Designing a minibinder against ribosomal protein bS20

The target was small ribosomal subunit protein bS20 from Actinomycetes.

Target sequence: MANIKSQIKRNLTNEKRRLRNKAVKSELKTHVRRFRDAVDAGDVERAGETLRIASRKLDKAVSKGVIHANQAANKKSALARTHANLAAS

Starting binder sequence: DELLEEYESGKIPSKELREFEKEVAKRAKKSKYYKELMKLSKSYEERDKNIDKVLDLIEEITVDLVGDEEKLRLYSYIILDLVNYEIEKREEQ

Backbone model:
């Protein structure tokens, strides 16, 4: 029993990097969703606030090596364009 | 593993996957590690500040629950998503 649990624990430790990356990506997904929700509600000010937060988290994910800089830049550009379209309507 | 692949797909979960998620969440909440896990992850900022210990606690809960080594990653992903769900609930109050 204890030896089996120890073997299982070692396997999870080998997967810890993947779990850490998932934690960063899932938080990022939540902040992007909150931006989309603000856009869908037509709330320009909340969309601006959530855009700033999502952009900061994208930059942080790059610094942590979770996503590439090009992925972050492309995503930030798309979100900024969506916000600008909302603000102009 | 078919369940892990389904979980990661992001599609609407099958009945089997939904029941598995509920059972894992139910058992995780009974773990002796659950209270500390929730304490260290009251917000995304707190979870990130405490990330190494948060991951260690998820690992301990996973070890206590797993009866099938093949599902180790799936268990840990479900428990992490439970943490995130509780964070989001608190932030929406």
């Amino acid at each position: 029993m204890a030896n089996i649990k120890s073997q299982i624990k070692r396997n999870l430790t080998n997967e810890k990097r993947r779990l850490r990356n998932k934690a960063v990506k899932s938080e990022l997904k939540t902040h992007v969703r909150r931006f989309r929700d603000a856009v869908d509600a037509g709330d320009v000010e909340r969309a601006g606030e959530t855009l700033r937060i999502a952009s900061r988290k994208l930059d942080k994910a790059v610094s942590k090596g979770v996503i590439h800089a090009n992925q972050a830049a492309n995503k930030k550009s798309a979100l900024a364009r969506t916000h600008a379209n909302l603000a102009a309507s | 593993d078919e369940l892990l692949e389904e979980y990661e797909s992001g599609k609407i979960p099958s009945k089997e996957l939904r029941e598995f998620e509920k059972e894992v969440a139910k058992r995780a909440k009974k773990s002796k590690y659950y209270k500390e896990l929730m304490k260290l992850s009251k917000s995304y900022e707190e979870r990130d500040k405490n990330i190494d210990k948060v991951l260690d606690l998820i690992e301990e809960i996973t070890v206590d629950l797993v009866g099938d080594e093949e599902k180790l990653r799936l268990y840990s992903y479900i428990i992490l998503d439970l943490v995130n769900y509780e964070i989001e609930k608190r932030e929406e109050q």

Every structure and outcome here came from computational prediction rather than laboratory measurement.

1. The first mutant changed L to W at position 55 of the starting binder, the initial parent. The leucine had rested against target K16, L19 and R20. Given this change, the model expected greatly diminished binding. It could not place the binder reliably, perhaps because the large indole ring did not fit the leucine's space.

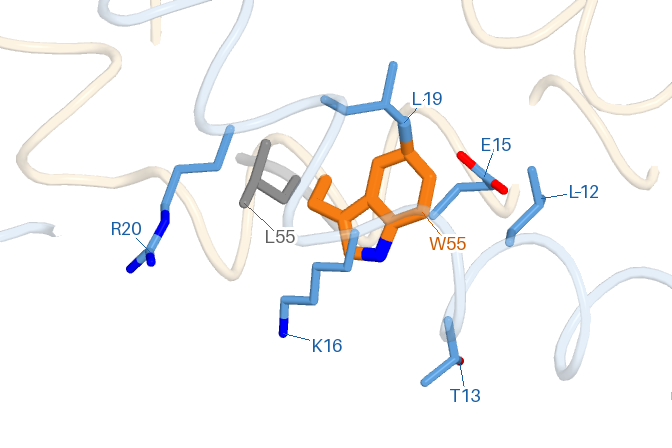
L to W at binder position 55 near target K16, L19 and R20, with the old side chain gray, the new one orange and target residues blue. Here and below, any dashes link polar atoms that lie close in one sampled model; the text counts only contacts that most of the models share.

2. This mutant combined L to E at position 72 with L to Q at position 80. Binder L72 had touched target I8, N11 and L12, while L80 had touched target L19, K22 and A23. With both introduced, we saw much looser predicted binding. No dependable complex emerged. Burying polar groups in place of leucines was probably costly, although neither change was tested alone.

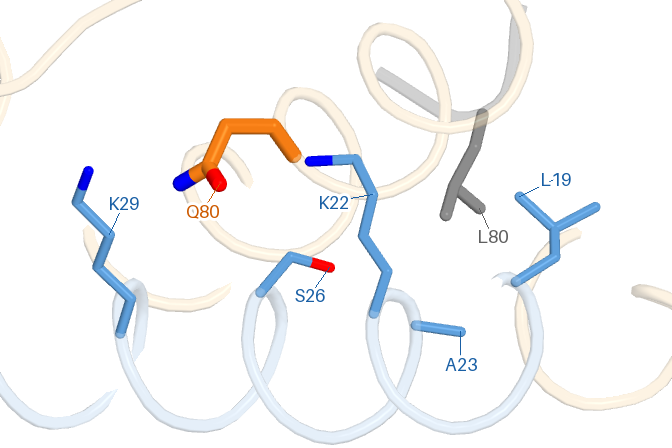
L to Q at position 80, overlaid on the parent's pose, near target L19, K22 and A23.

3. Next came D to K at position 52 and Y to K at position 77. The aspartate had formed a salt bridge with target R20, and the tyrosine had lain against target L19 and K22. The prediction was a large regression from the parent. The binding arrangement was uncertain, but two added lysines could plausibly have been repelled by this positively charged surface.

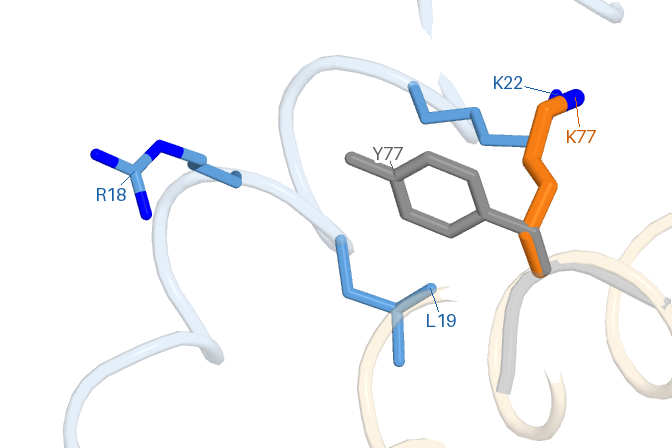
Y to K at position 77, overlaid on the parent's pose, near target R18, L19 and K22.

4. The change E to S at position 59 replaced a glutamate that touched target K9 and L12 and hydrogen-bonded to T13. Incorporating it was predicted to reduce affinity sharply. The model settled on no clear binding mode. Serine could still form hydrogen bonds in principle, but was probably too short to reach the same partners or cover target L12.

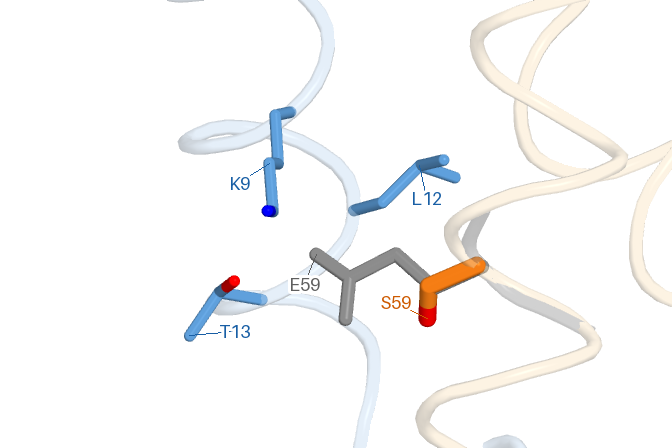
E to S at position 59, overlaid on the parent's pose, near target K9, L12 and T13.

5. This mutant carried D to L at position 81 and E to L at position 91. The two acids had formed salt bridges with target K22 and R34, respectively. Computed affinity after these changes was greatly reduced. No trustworthy contacts could be read, but leucine cannot pair with a charge, so at least one bridge may have been important.

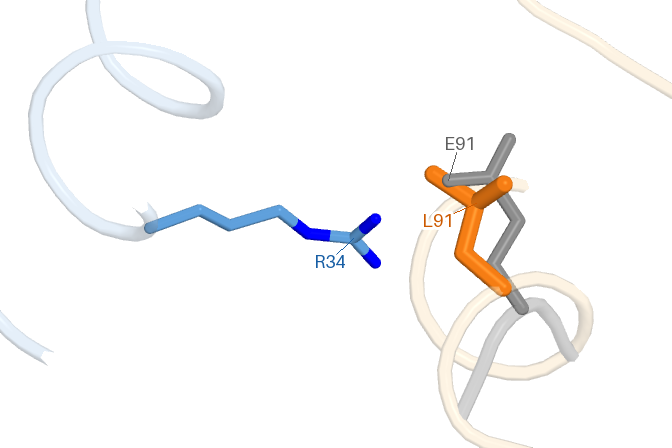
E to L at position 91, near target R34.

6. Here the changes were R to D at position 73 and Y to E at position 77. The arginine had paired with target E15 and leaned on the like-charged R18; the tyrosine had covered target L19 and K22. Given this pair, the model expected diminished binding. Binder D73 made no lasting contact, while E77 bridged to target K22 but left L19. Binder L80 also lost target L19, suggesting that new charge pairs did not compensate for lost packing.

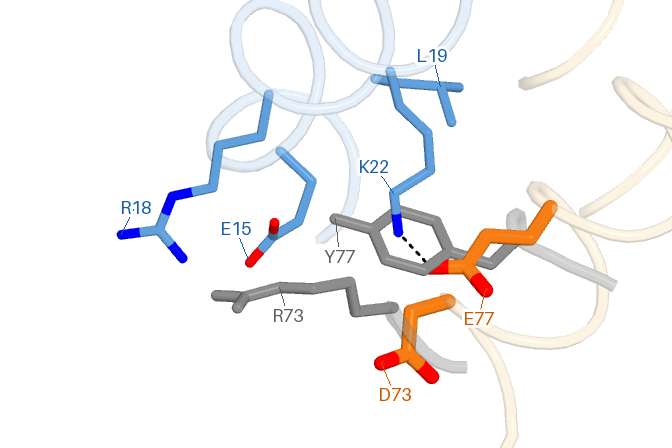
R to D at position 73 and Y to E at position 77, near target E15, R18, L19 and K22.

7. This mutant changed Y to Q at both positions 44 and 77. Binder Y44 had touched target E27 and hydrogen-bonded to T30, and Y77 had met target L19 and K22. With the glutamines introduced, modelled binding was far looser. The binder's placement became unreliable, possibly because glutamine lacked the broad packing surface supplied by one or both rings.

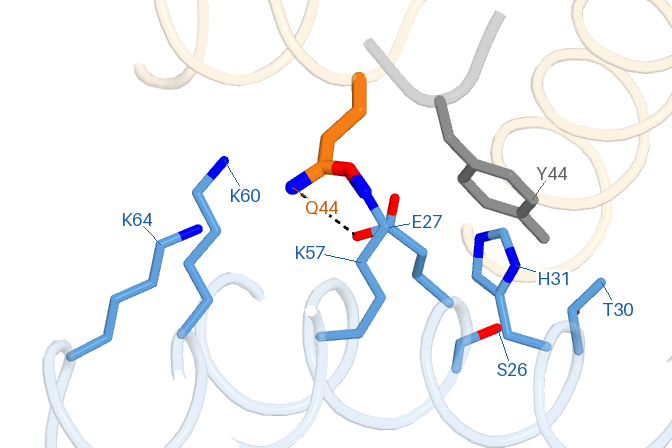
Y to Q at position 44, near target E27, T30 and H31.

8. The next changes were E to I at positions 59 and 69. Binder E59 had contacted target K9, L12 and T13, while E69, in a loop, had hydrogen-bonded to target N11. The prediction was an improvement on the parent, and this mutant became the new parent. Binder I59 lay against target L12, I69 had no stable partner, and both hydrogen bonds disappeared. Nonpolar cover for target L12 may have helped, but the two contributions were not separated.

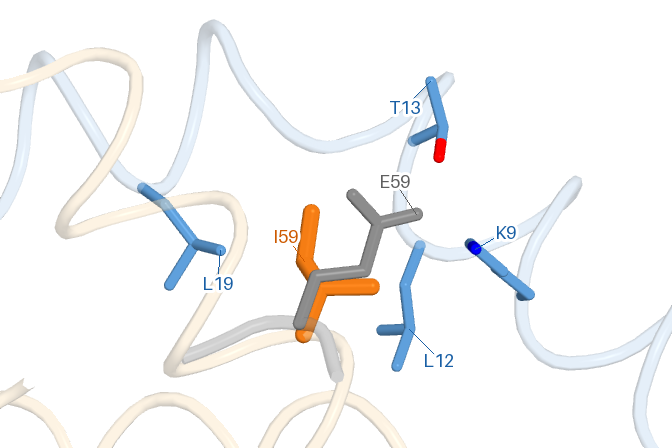
E to I at position 59, near target K9, L12, T13 and L19.

9. The change T to V at position 62 altered another residue touching target L12. Incorporating it was predicted to cut affinity severely, and no convincing complex formed in the model. Valine is about the size of threonine but lacks its hydroxyl. The parent's contacts did not explain so large an effect.

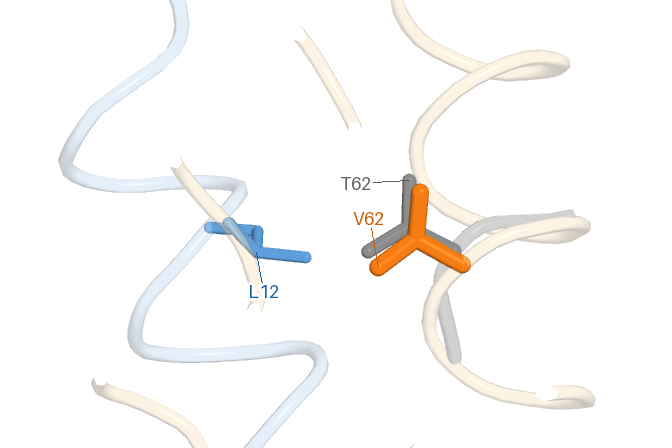
T to V at position 62, overlaid on the parent's pose, near target L12.

10. This mutant changed L to I at position 80, where the parent's leucine touched target K22 and A23. Predicted affinity after the change was improved, and I80 was carried forward. The isoleucine kept both contacts and also reached target L19, so its branching probably suited this patch better. Elsewhere, binder D48 gained a salt bridge to target K64 and binder I51 met target R20, while binder S76 drew back from target L19 and binder N84 lost its hydrogen bond to target S26.

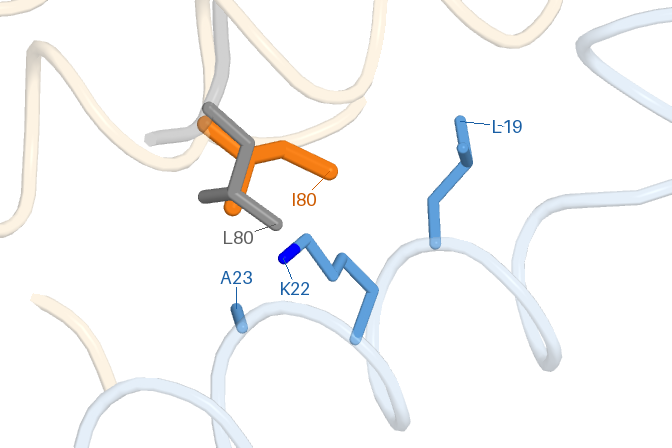
L to I at position 80, near target L19, K22 and A23.

11. The change E to P at position 88 removed a side chain that touched and hydrogen-bonded to target T30. Given proline, the model expected essentially unaltered binding, and the parent was retained. Binder P88 touched target R34, which lost its bridge to binder E92, while binder N84 gained a hydrogen bond to target T30. That replacement bond, and a location near the chain's end, may have made a helix-disrupting residue tolerable.

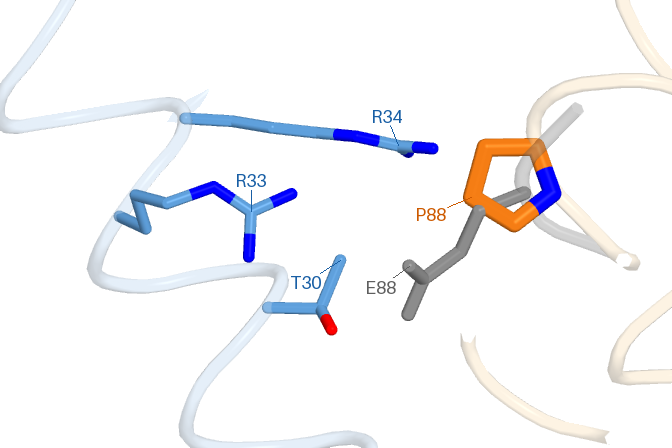
E to P at position 88, near target T30, R33 and R34.

12. This mutant paired I to T at position 59 with E to Y at position 92. In the current parent, the isoleucine touched target K9, L12, K16 and L19, and the glutamate bridged to target R34. With both introduced, we saw far looser computed binding. Binder T59 kept only target K9 and L12, and binder Y92 touched target R34 without pairing charges. The smaller nonpolar patch, the missing bridge or both could have been responsible.

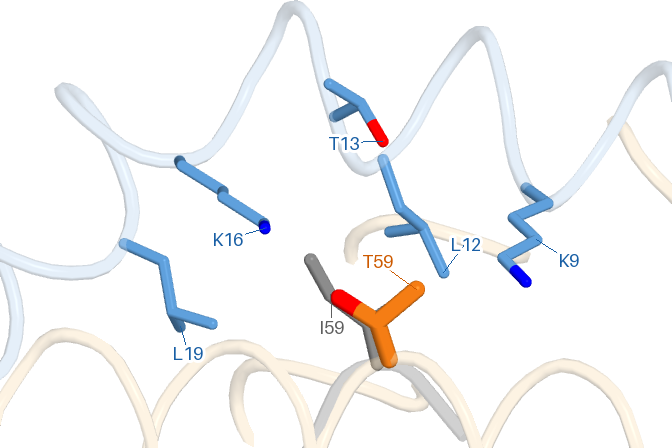
I to T at position 59, near target K9, L12, K16 and L19.

13. Next were S to T at position 76 and Y to P at position 77. The serine had only grazed target L12 and L19, whereas the tyrosine sat against target L19 and K22. The model registered a steep regression from the parent and offered no reliable docking. Proline removed the ring and probably distorted the helix at the heart of the interface, though threonine may also have contributed.

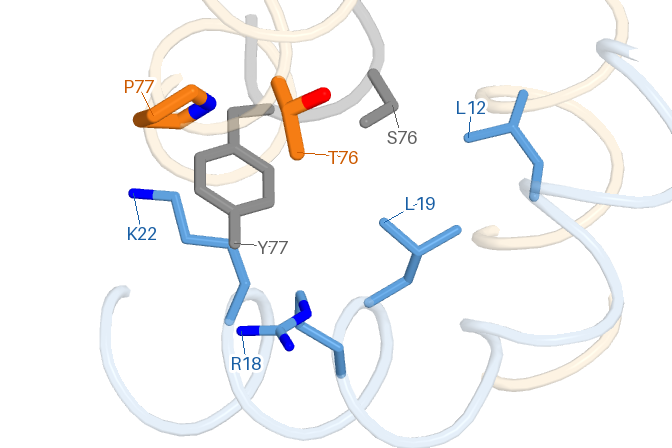
S to T at position 76 and Y to P at position 77, overlaid on the parent's pose, near target L12, L19 and K22.

14. This mutant carried Y to Q at position 44 and I to W at position 80. The tyrosine had touched target E27, and the isoleucine target L19, K22 and A23. Incorporating both was expected to reduce affinity greatly. The binder's position was left unresolved. Tryptophan may have crowded a snug site, but Q44 had also appeared in mutant 7 and remained a possible cause.

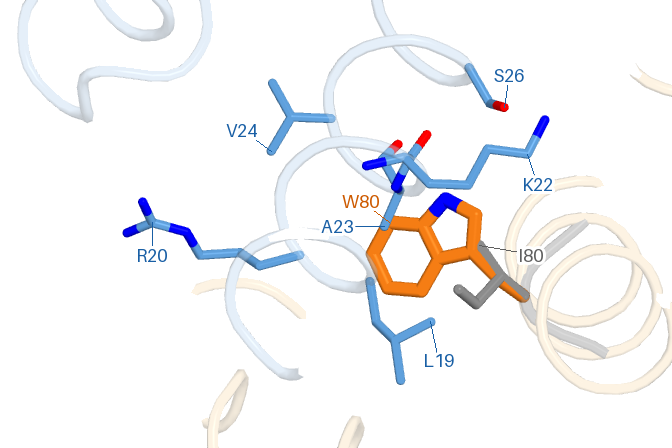
I to W at position 80, overlaid on the parent's pose, near target L19, K22 and A23.

15. The changes here were D to Y at position 81 and E to Y at position 91. The aspartate had bridged to target K22 and hydrogen-bonded to S26; the glutamate had bridged to target R34. Modelled affinity afterward was much reduced. Binder Y81 merely brushed target S26, and Y91 found no consistent partner. As with the leucines in mutant 5, the likely cost was losing one or both charge pairs.

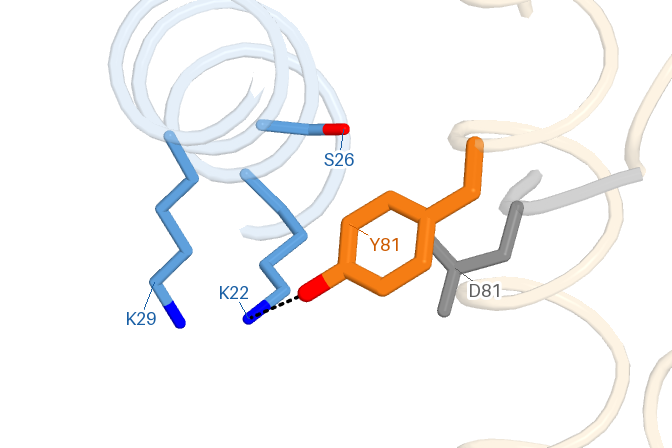
D to Y at position 81, near target K22, S26 and K29.

16. This mutant combined V to D at position 63 with E to D at position 91. The valine had nestled among target K5, I8 and K9, and the glutamate had paired with target R34. Given these changes, the model expected weaker binding. Binder D91 preserved the bridge, but D63 touched only target I4 and K5, and binder I59 lost target K9. Lost nonpolar packing at position 63 therefore seemed the likelier cause, though it was not isolated.

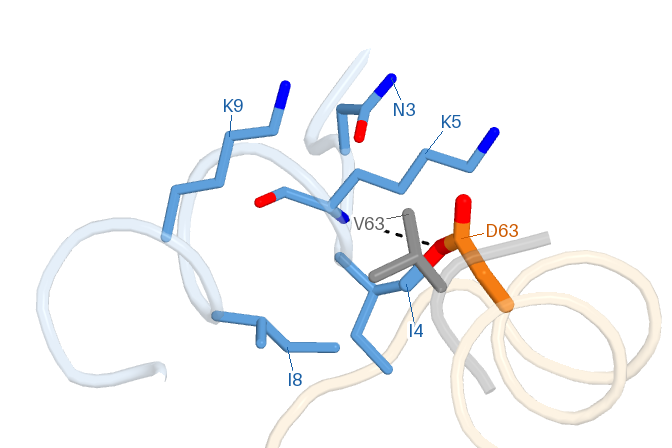
V to D at position 63, near target I4, K5, I8 and K9.

17. Next came R to E at position 73 and N to W at position 84. The arginine had bridged to target E15 beside R18, and the asparagine had hydrogen-bonded to the backbone of target A23. With both introduced, predicted binding was much looser. Binder E73 paired with target R18 instead, while W84 kept the backbone bond and spread over target A23, S26 and E27. However, binder R47 lost its bond to target A23, and binder D81 its bridge to target K22. The new contacts apparently came at the expense of more useful ones.

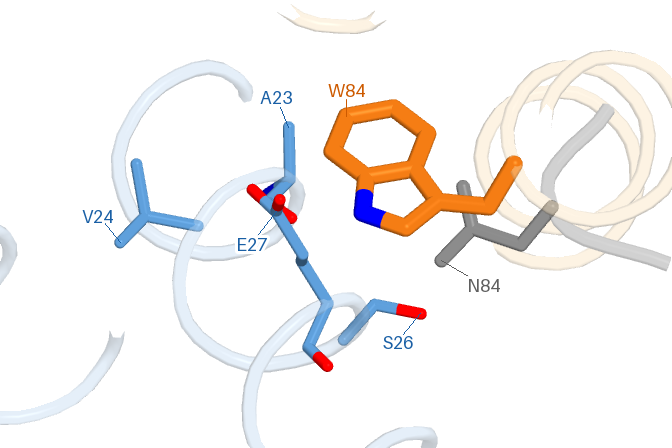
N to W at position 84, near target A23, S26 and E27.

18. This mutant changed L to Y at position 55 and Y to A at position 77. The leucine had touched target K16, L19 and R20, and the tyrosine target L19 and K22. The computed result was a major regression from the parent, with no well-defined complex. Added bulk on one side of target L19, a gap on the other, or both probably spoiled the fit.

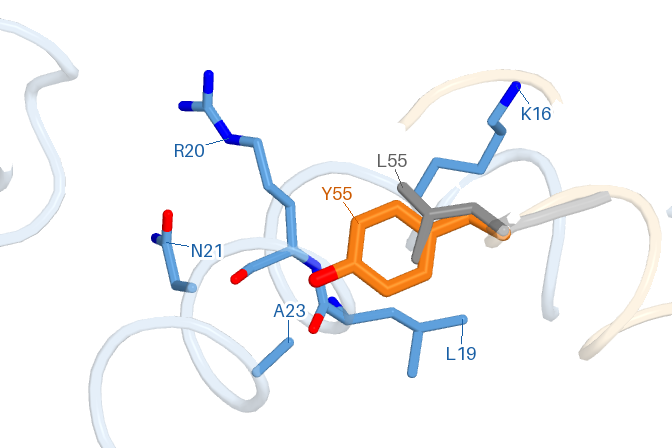
L to Y at position 55, overlaid on the parent's pose, near target K16, L19 and R20.

19. This mutant joined R to Y at position 47 with S to A at position 76. The arginine had bonded to the backbone of target A23 and bridged to E27, but sat near the like-charged target K64. The serine had skimmed target L12 and L19. Incorporating both was predicted to boost affinity, and both were kept. Binder Y47 made only glancing contacts, while A76 settled against target L19. Binder Y44 regained its hydrogen bond to target T30, and binder D48 switched from target K64 to K57. Reduced repulsion and a nonpolar, helix-favoring alanine were both plausible contributors.

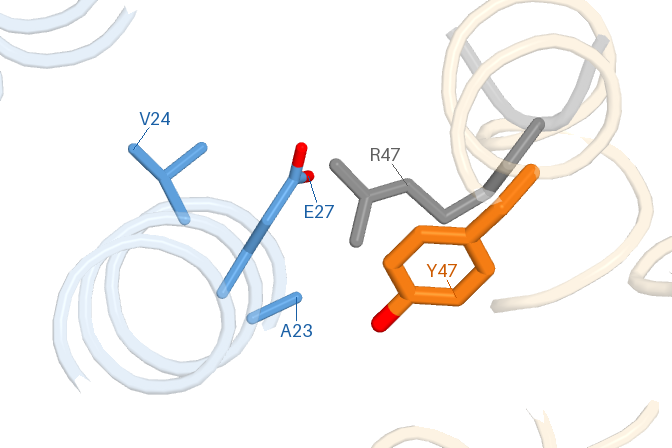
R to Y at position 47, near target A23, V24 and E27.

Mutant 19 was the best design overall, with a confidently modelled interface and far better predicted binding than the start. It carried R to Y at position 47, E to I at positions 59 and 69, S to A at position 76 and L to I at position 80.

Final binder sequence: DELLEEYESGKIPSKELREFEKEVAKRAKKSKYYKELMKLSKSYEEYDKNIDKVLDLIIEITVDLVGDIEKLRLYAYIIIDLVNYEIEKREEQ

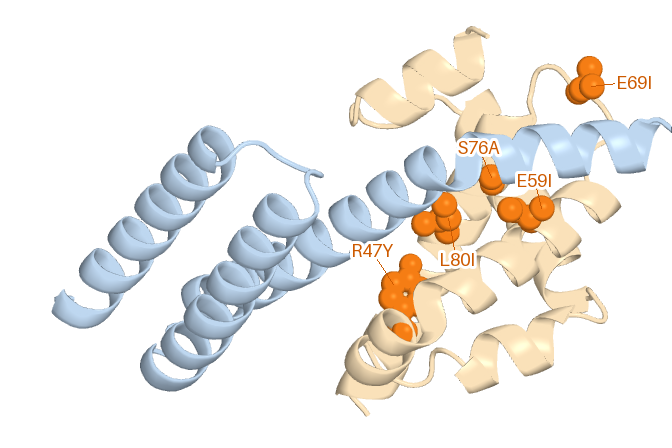
The final complex, with the target pale blue, the binder pale orange and side chains that differ from the start as orange spheres.

The predictions favored two binder helices laying closely fitted nonpolar side chains along target I8, L12, L19 and A23. Target L19 was central, surrounded by binder L55, I59, A76, Y77 and I80. The favored combination was medium aliphatic residues at positions 55, 59 and 80, a small residue at 76 and an aromatic ring at 77. Binder V63, I69 and L72 covered target I8, and position 62 preferred threonine to valine beside target L12.

Around this core, the predictions favored acids facing the target's positive charges: binder D64 with target K5, E60 with K9, D56 with K16, D52 with R20, D81 with K22, and E91 and E92 with R34. Binder R73 paired with target E15, and binder Y44 supplied a ring and a hydrogen bond at target T30.

The predictions argued against tryptophan at position 55 and serine at 59. Less certainly, because the changes came in pairs, they disfavored large rings at 80 or 84, polar replacements in the nonpolar core, any tested replacement of Y77, and removing the acids at 81 and 91 together.